# Editing an antibody Fv against glutaredoxin

Glutaredoxin target: MDFPPNQGLDQEEVTEQVEETIADNDVVLFMKGTELMPQCGYSRRALGLISEHREDFETVDVLESLDEYRVALNEHSGWETIPQTYVDGEFVGGSDILAELEERGELAETLNSA

Starting Fv: VH: QVQLVQSGAEVKKPGASVKVSCKASGFTSNLYYIHWVRQAPGQRLEWMGWIFWLNGWTIYDAKFQGRVTITRDTSASTAYMELSSLRSEDTAVYYCARESIYDFKFGVWGQGTLVTVSS VL: DIVMTQSPDSLAVSLGERATINCKSSQSLLYEDYNKNLLAWYQQKPGQPPKLLIYWASTRESGVPDRFSGSGSGTDFTLTISSLQAEDVAVYYCKQSYNLPTFGGGTKVEIK

Predicted complex (target, then binder):
Amino acid sequence: MDFPPNQGLDQEEVTEQVEETIADNDVVLFMKGTELMPQCGYSRRALGLISEHREDFETVDVLESLDEYRVALNEHSGWETIPQTYVDGEFVGGSDILAELEERGELAETLNSA
Amino acid sequence: QVQLVQSGAEVKKPGASVKVSCKASGFTSNLYYIHWVRQAPGQRLEWMGWIFWLNGWTIYDAKFQGRVTITRDTSASTAYMELSSLRSEDTAVYYCARESIYDFKFGVWGQGTLVTVSS
Amino acid sequence: DIVMTQSPDSLAVSLGERATINCKSSQSLLYEDYNKNLLAWYQQKPGQPPKLLIYWASTRESGVPDRFSGSGSGTDFTLTISSLQAEDVAVYYCKQSYNLPTFGGGTKVEIK
Repeated sequence: MDFPPNQGLDQEEVTEQVEETIADNDVVLFMKGTELMPQCGYSRRALGLISEHREDFETVDVLESLDEYRVALNEHSGWETIPQTYVDGEFVGGSDILAELEERGELAETLNSA
Repeated sequence: QVQLVQSGAEVKKPGASVKVSCKASGFTSNLYYIHWVRQAPGQRLEWMGWIFWLNGWTIYDAKFQGRVTITRDTSASTAYMELSSLRSEDTAVYYCARESIYDFKFGVWGQGTLVTVSS
Repeated sequence: DIVMTQSPDSLAVSLGERATINCKSSQSLLYEDYNKNLLAWYQQKPGQPPKLLIYWASTRESGVPDRFSGSGSGTDFTLTISSLQAEDVAVYYCKQSYNLPTFGGGTKVEIK
């Protein structure tokens, strides 16, 4: 039984992980890539902006199960776009919203509201 | 007047280090990256790494990991790129370039710094 | 790494004629979520830094003459100079920023 391991998660697994991650963490960023290797400018922007105002937060790389994450995240936010940021279980926005909040000086409060 | 002004040309021996500066002026926002890109004679542009001006976050290309260090001094509005263990193939023009978080374009470039590595 | 391949390596075009430069990426540069192709075009003259011409594949940078246009999506992109001028003699590079940036090998444009 030497099949290569499955590179991605099925829909039920992803849905459960998304629900648990949002519930269990104060701030979560669903992104393309990782903190060390962000895969695109929009995820990189979100990561950089959150990092200014939070010393710790959860990141989830969605690339290996992208379609499954889009479906699961849509159930929470109404959107399939990546990246998505959640604070205290609530959807805050995508990359453009974080940038807008930063320009208005509201991002720090948003990321630390409890 | 938005510009990036780099330090002057340098001649180094193999095994030495070089530190190139990139002074930013005329920018009203700290929401940008400074990228470092080099160009060896007759070769394509080669990305080395970035620093996010807001918080100092750096990422380096794997080719330069362990040899490159990018830093910034916010009080001097200056970014630095240091390349260690120089060898002859590191002879190149080194550029800094600015990317704002809004459009992901390298819209402003420094004038370039020639680093020559010869024995 | 995303490999960027430009063609031709060089081309000679008469003044006032159209110049066409192609760039191909090893994977799609279309960020579907925002419907943006993360590709830019730069002009470099001898002894000068690169100068941005086009970003998001087709958006002209402020101050760049209308004769420069970009087109394409996914993996195939084109820079067009509709009426070549003497000051357009340069090497042109495409760059992707879909992930960690990489540049094409360049296309040298000369006056025939």

The Fv sat across the target's M37–C40 loop and the helix running from G41 to E52. Its heavy chain (HC) also reached E102 and E103, and its light chain (LC) reached K32, T81 and I82. Binder residues carry HC or LC, and unprefixed residues are the target's. Numbering is sequential along each chain.

All structures and binding effects here were computed, not measured. Each mutant was compared with the parent sequence, the best design at that point.

1. HC Y33R/HC I101G/LC Y34R. HC Y33 had rested on R44, HC I101 on R45 and L49, and LC Y34 on Y42, with a hydrogen bond to the S95 backbone. The predicted result was a large loss of binding. No reliable pose emerged, but removing hydrophobic bulk and adding positive charge near R44 and R45 may both have hurt.

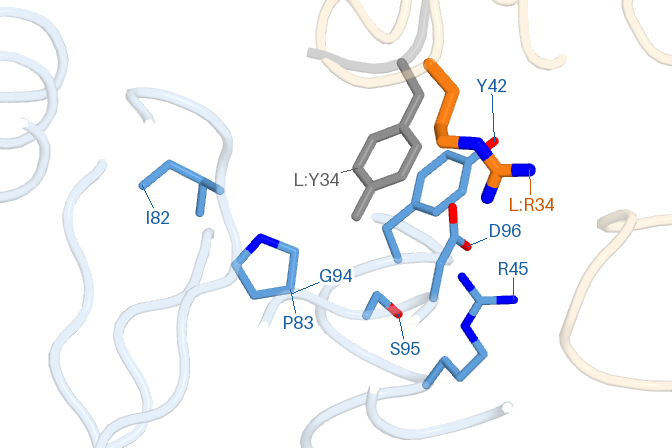
LC Y34R laid onto the parent's pose near Y42 and S95, with the old side chain gray, the new one orange and target residues blue. Dashes in these pictures mark polar contacts in a single prediction; the text goes by what most predictions agree on, which may be fewer bonds.

2. HC L54N/LC Y31F/LC D33W. HC L54 had touched E52. LC Y31 and LC D33 had hydrogen-bonded to the I82 backbone, and the aspartate had formed salt bridges with K32 and R70. This mutant was predicted to underperform the parent sequence. HC N54 gained a hydrogen bond to E52, but LC F31 only packed against C40 and Y42, and LC W33 against E80 and T81. The lost polar bonds probably outweighed the new one.

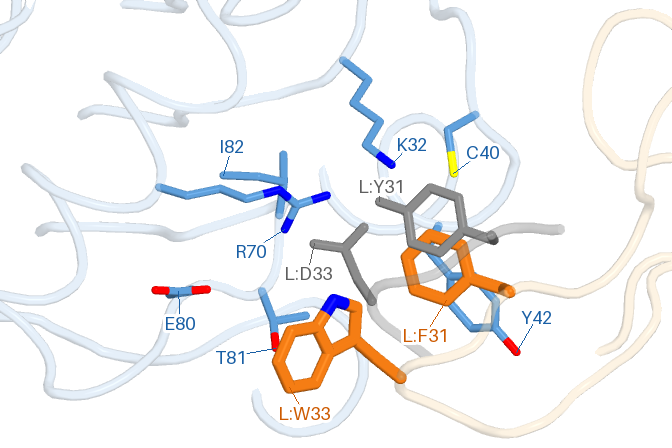
LC Y31F/LC D33W near K32, Y42, R70 and I82.

3. HC Y102S. This CDR-H3 tyrosine had lain against E103 and hydrogen-bonded to it. Following the edit, the modelled complex was less stable. Serine only grazed R45 and was probably too short to reach E103.

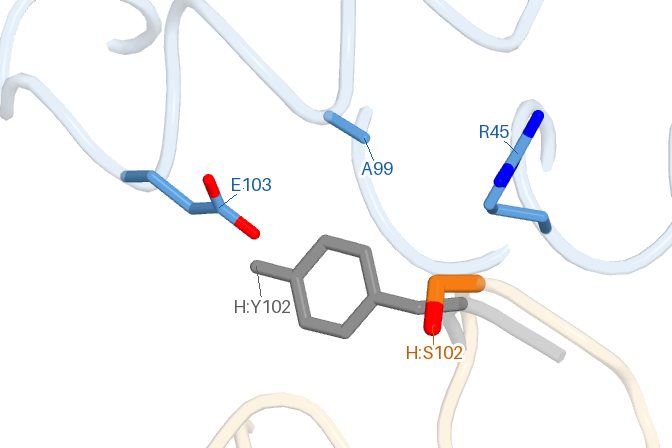
HC Y102S with R45, A99 and E103.

4. HC F104M. The CDR-H3 ring had covered G41 and Y42. Predicted binding was about unchanged, and the parent sequence was kept. Methionine covered the same residues, suggesting that a flexible hydrophobic side chain could stand in for the ring.

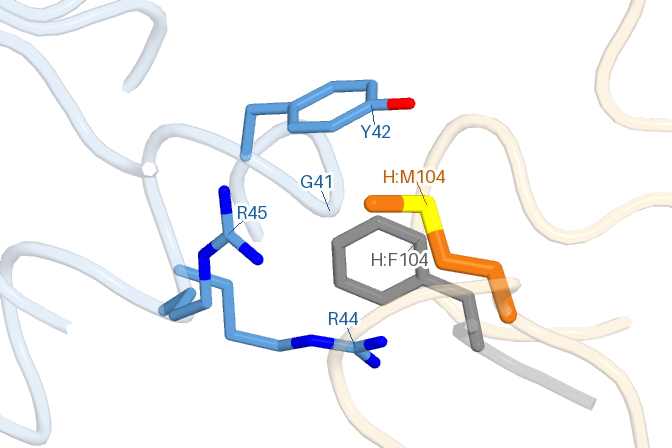
HC F104M beside G41 and Y42.

5. HC L31F/HC F52P. HC L31 had touched E102 and E103, and HC F52 had lain over G48. These edits were expected to compromise binding. HC F31 reached L49, E52 and E102, but HC P52 made no lasting contact, and HC N55 and HC W57 let go of G48. Proline may have unsettled CDR-H2 while uncovering the flat helix surface at this glycine.

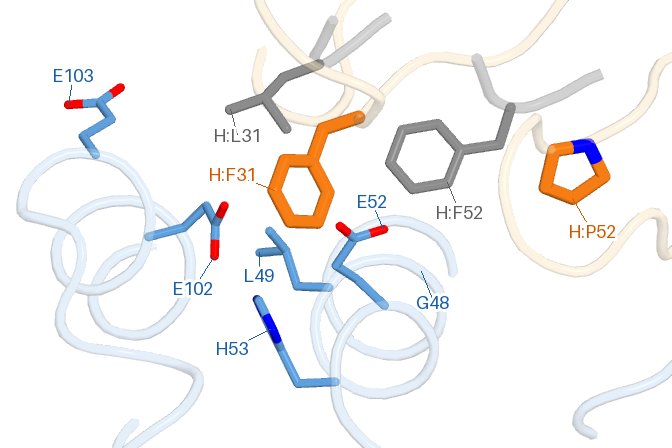
HC L31F/HC F52P near G48, L49, E52 and E102.

6. HC L31V/HC L54I. HC L31 had met E102 and E103, and HC L54 had met E52. With these edits in place, the Fv was predicted to bind far worse. It could not be placed reliably, so no contacts explain why such conservative changes cost so much.

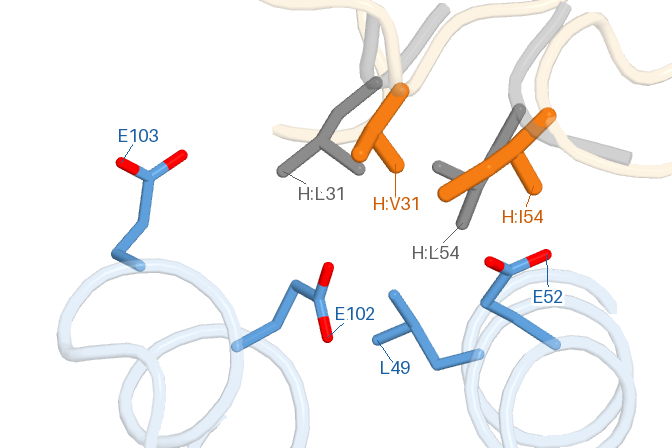
HC L31V/HC L54I laid onto the parent's pose near E52, E102 and E103.

7. HC Y33F/LC L100N. HC Y33 had leaned on R44, and LC L100 on M37. The computed call was a gain in binding, and both edits were carried forward. HC F33 stayed on R44, LC N100 only brushed M37, and LC Y98 took over Q39 from LC N99. The hydroxyl appeared dispensable, but the contacts do not show which edit helped.

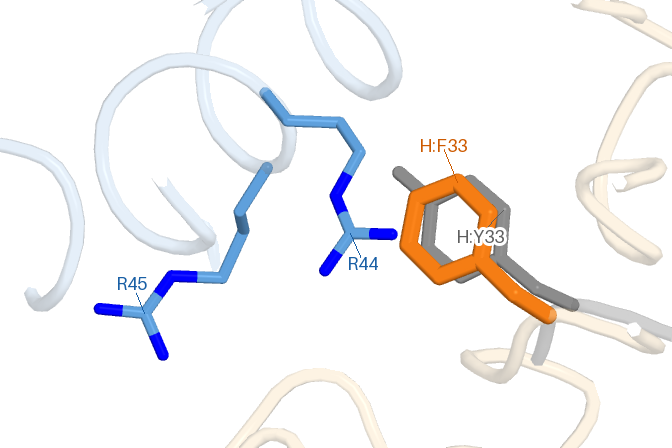
HC Y33F beside R44 and R45.

8. HC F33Q/HC F104L/LC N99Y. HC F33 had covered R44, HC F104 had covered G41 and Y42, and LC N99 had skimmed Q39 and C40. This mutant fell far below the parent sequence in predicted binding. Its pose was uncertain, though losing two central aromatic rings is a plausible cause.

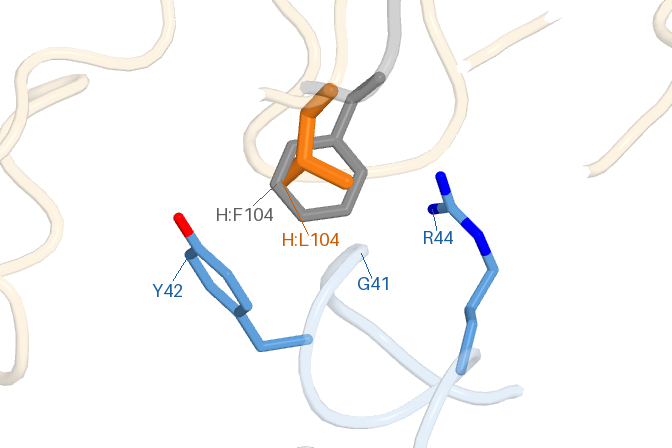
HC F104L with G41, Y42 and R44.

9. HC F33E/HC W57Y/HC F104L. The phenylalanines had rested on R44, G41 and Y42, while HC W57 had spanned P38, R44, L47 and G48. After these edits, the complex was predicted to be less stable. HC E33 formed a salt bridge with R44, and HC L104 held G41 and Y42. HC Y57 bonded to the E35 backbone but kept only L47 of its old partners. The new polar bonds apparently did not repay the lost aromatic packing.

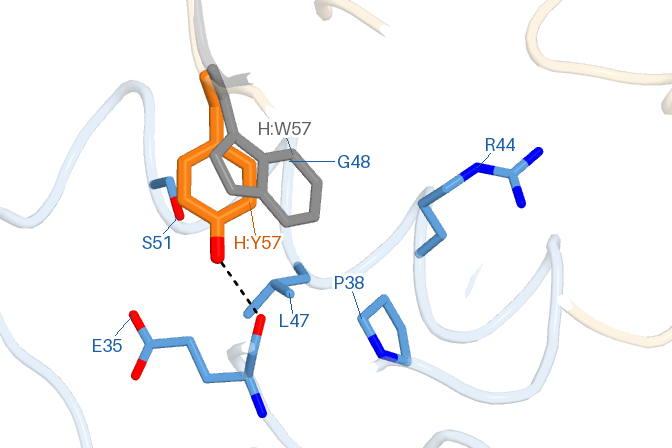
HC W57Y among E35, P38, R44, L47 and G48.

10. HC Y102F. The tyrosine had both packed against E103 and hydrogen-bonded to it. Predicted binding regressed from the parent sequence. Phenylalanine touched A99 instead, and LC Y98 lost its contacts with Q39 and C40. In this background, the ring seemingly found too little packing to offset the missing hydrogen bond.

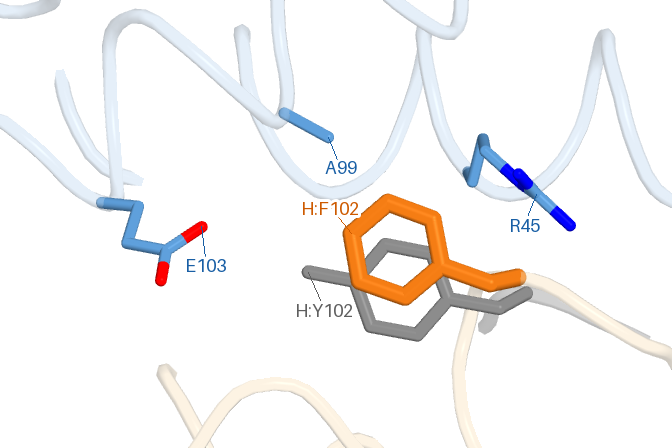
HC Y102F with R45, A99 and E103.

11. LC P101A. This CDR-L3 proline had made no lasting target contact. The edit was expected to improve binding and joined the parent sequence. Alanine also stayed off the target, but LC Y98 now packed against C40 in place of Q39 and moved its backbone hydrogen bond from C40 to G41. HC Y102 gained contact with A99. Removing proline's constraint probably let the loop settle more favorably.

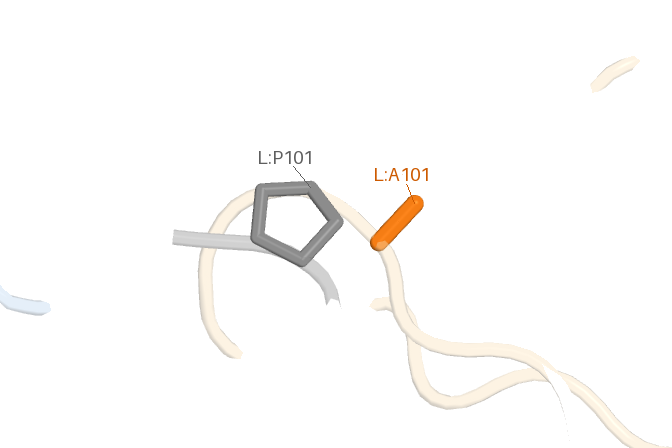
LC P101A, with no target residue close enough to draw.

12. HC F52I/LC E32G/LC D33Y. HC F52 had covered G48, LC E32 had grazed R70, and LC D33 had bonded to K32, R70 and the I82 backbone. With these edits, the Fv was modelled as binding much worse. No dependable pose was found. Losing the ring over G48 and two acidic residues near R70 could each have contributed.

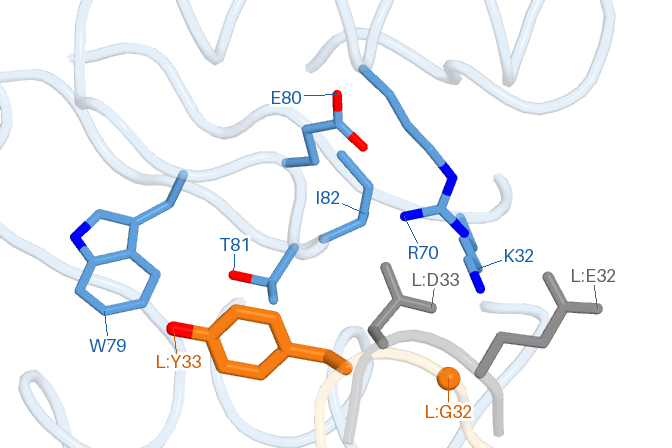
LC E32G/LC D33Y laid onto the parent's pose near K32, R70 and I82.

13. HC H35S/HC I59V/LC D33Y. HC H35 had lightly touched R44, HC I59 had brushed L36 and P38, and LC D33 had held K32, R70 and I82. The binding prediction was a loss. Both shortened HC side chains fell out of contact, while LC Y33 lay against W79 and T81. That packing probably did not replace the aspartate's polar bonds, though no edit was tested alone.

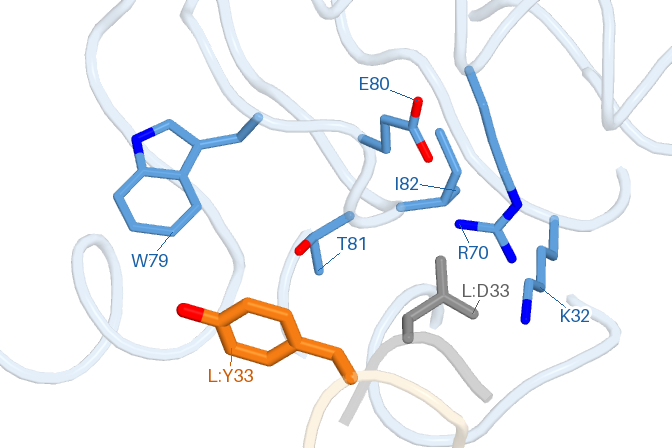
LC D33Y near K32, R70, W79 and T81.

14. HC Y102F/LC Y34N/LC L38V. HC Y102 had touched A99 and hydrogen-bonded to E103. LC Y34 had rested on Y42, which LC L38 scarcely reached. This mutant outperformed the parent sequence in predicted binding and replaced it. HC F102 nestled among L49, A99, E102 and E103, its backbone bonding to R45. LC N34 hydrogen-bonded to Y42 and D96, and LC V38 packed against Y42. Since HC Y102F alone had lost ground in mutant 10, its fuller packing probably depended on the LC edits, possibly including the inherited LC P101A.

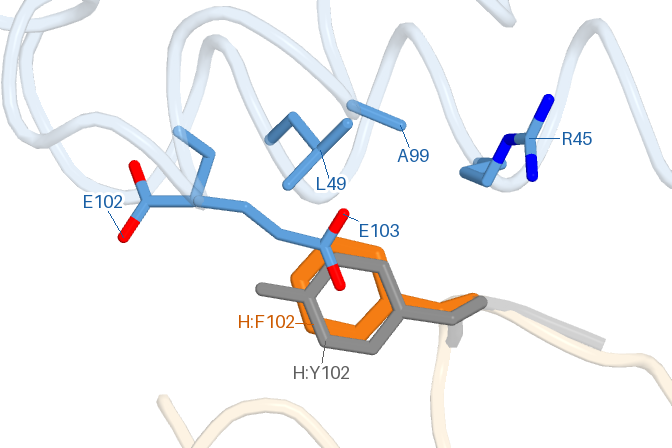
HC Y102F near R45, L49, A99 and E103, with the parent laid onto the mutant's pose.

Mutant 14 was the best design overall, with far better predicted binding than the start and a confidently modelled interface. It carried HC Y33F/HC Y102F/LC Y34N/LC L38V/LC L100N/LC P101A.

Final Fv: VH: QVQLVQSGAEVKKPGASVKVSCKASGFTSNLYFIHWVRQAPGQRLEWMGWIFWLNGWTIYDAKFQGRVTITRDTSASTAYMELSSLRSEDTAVYYCARESIFDFKFGVWGQGTLVTVSS VL: DIVMTQSPDSLAVSLGERATINCKSSQSLLYEDNNKNVLAWYQQKPGQPPKLLIYWASTRESGVPDRFSGSGSGTDFTLTISSLQAEDVAVYYCKQSYNNATFGGGTKVEIK

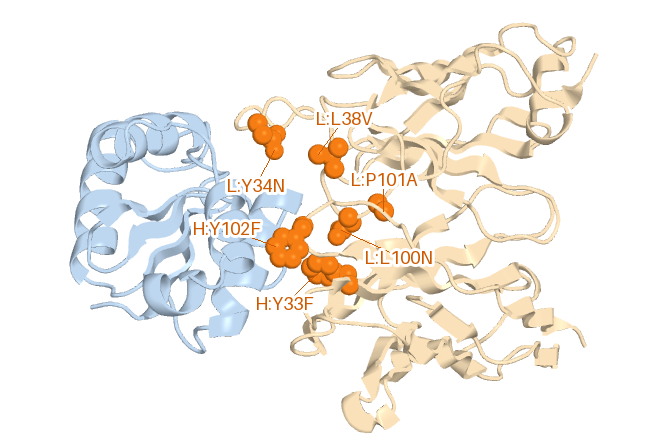
The final complex, with the target pale blue, the binder pale orange and side chains that differ from the start as orange spheres.

The predictions favor broad hydrophobic cover of the G41–E52 helix. That means aromatics at HC 33, HC 50 and HC 57 around R44, beside the salt bridge from HC E99, and a ring at HC 52 over G48. It also means isoleucine at HC 101 along R45 and L49, and phenylalanine or methionine at HC 104. At HC 102 they favor a ring, either tyrosine bonding to E103 or, with the final LC, phenylalanine packing between the helices.

On the LC, they favor LC Y31, LC N34 and LC V38 around Y42, and alanine at LC 101 with LC Y98 against C40 and G41. Every mutant replacing LC D33 fared worse, but all carried other edits. In the final model that aspartate lacked its salt bridges and sat near the like-charged D96, so its value is less certain.

The predictions disfavor serine at HC 102. On evidence from combined edits only, they also disfavor polar or charged residues at HC 33, loss of the HC 52 ring, and β-branched replacements for the leucines at HC 31 and HC 54.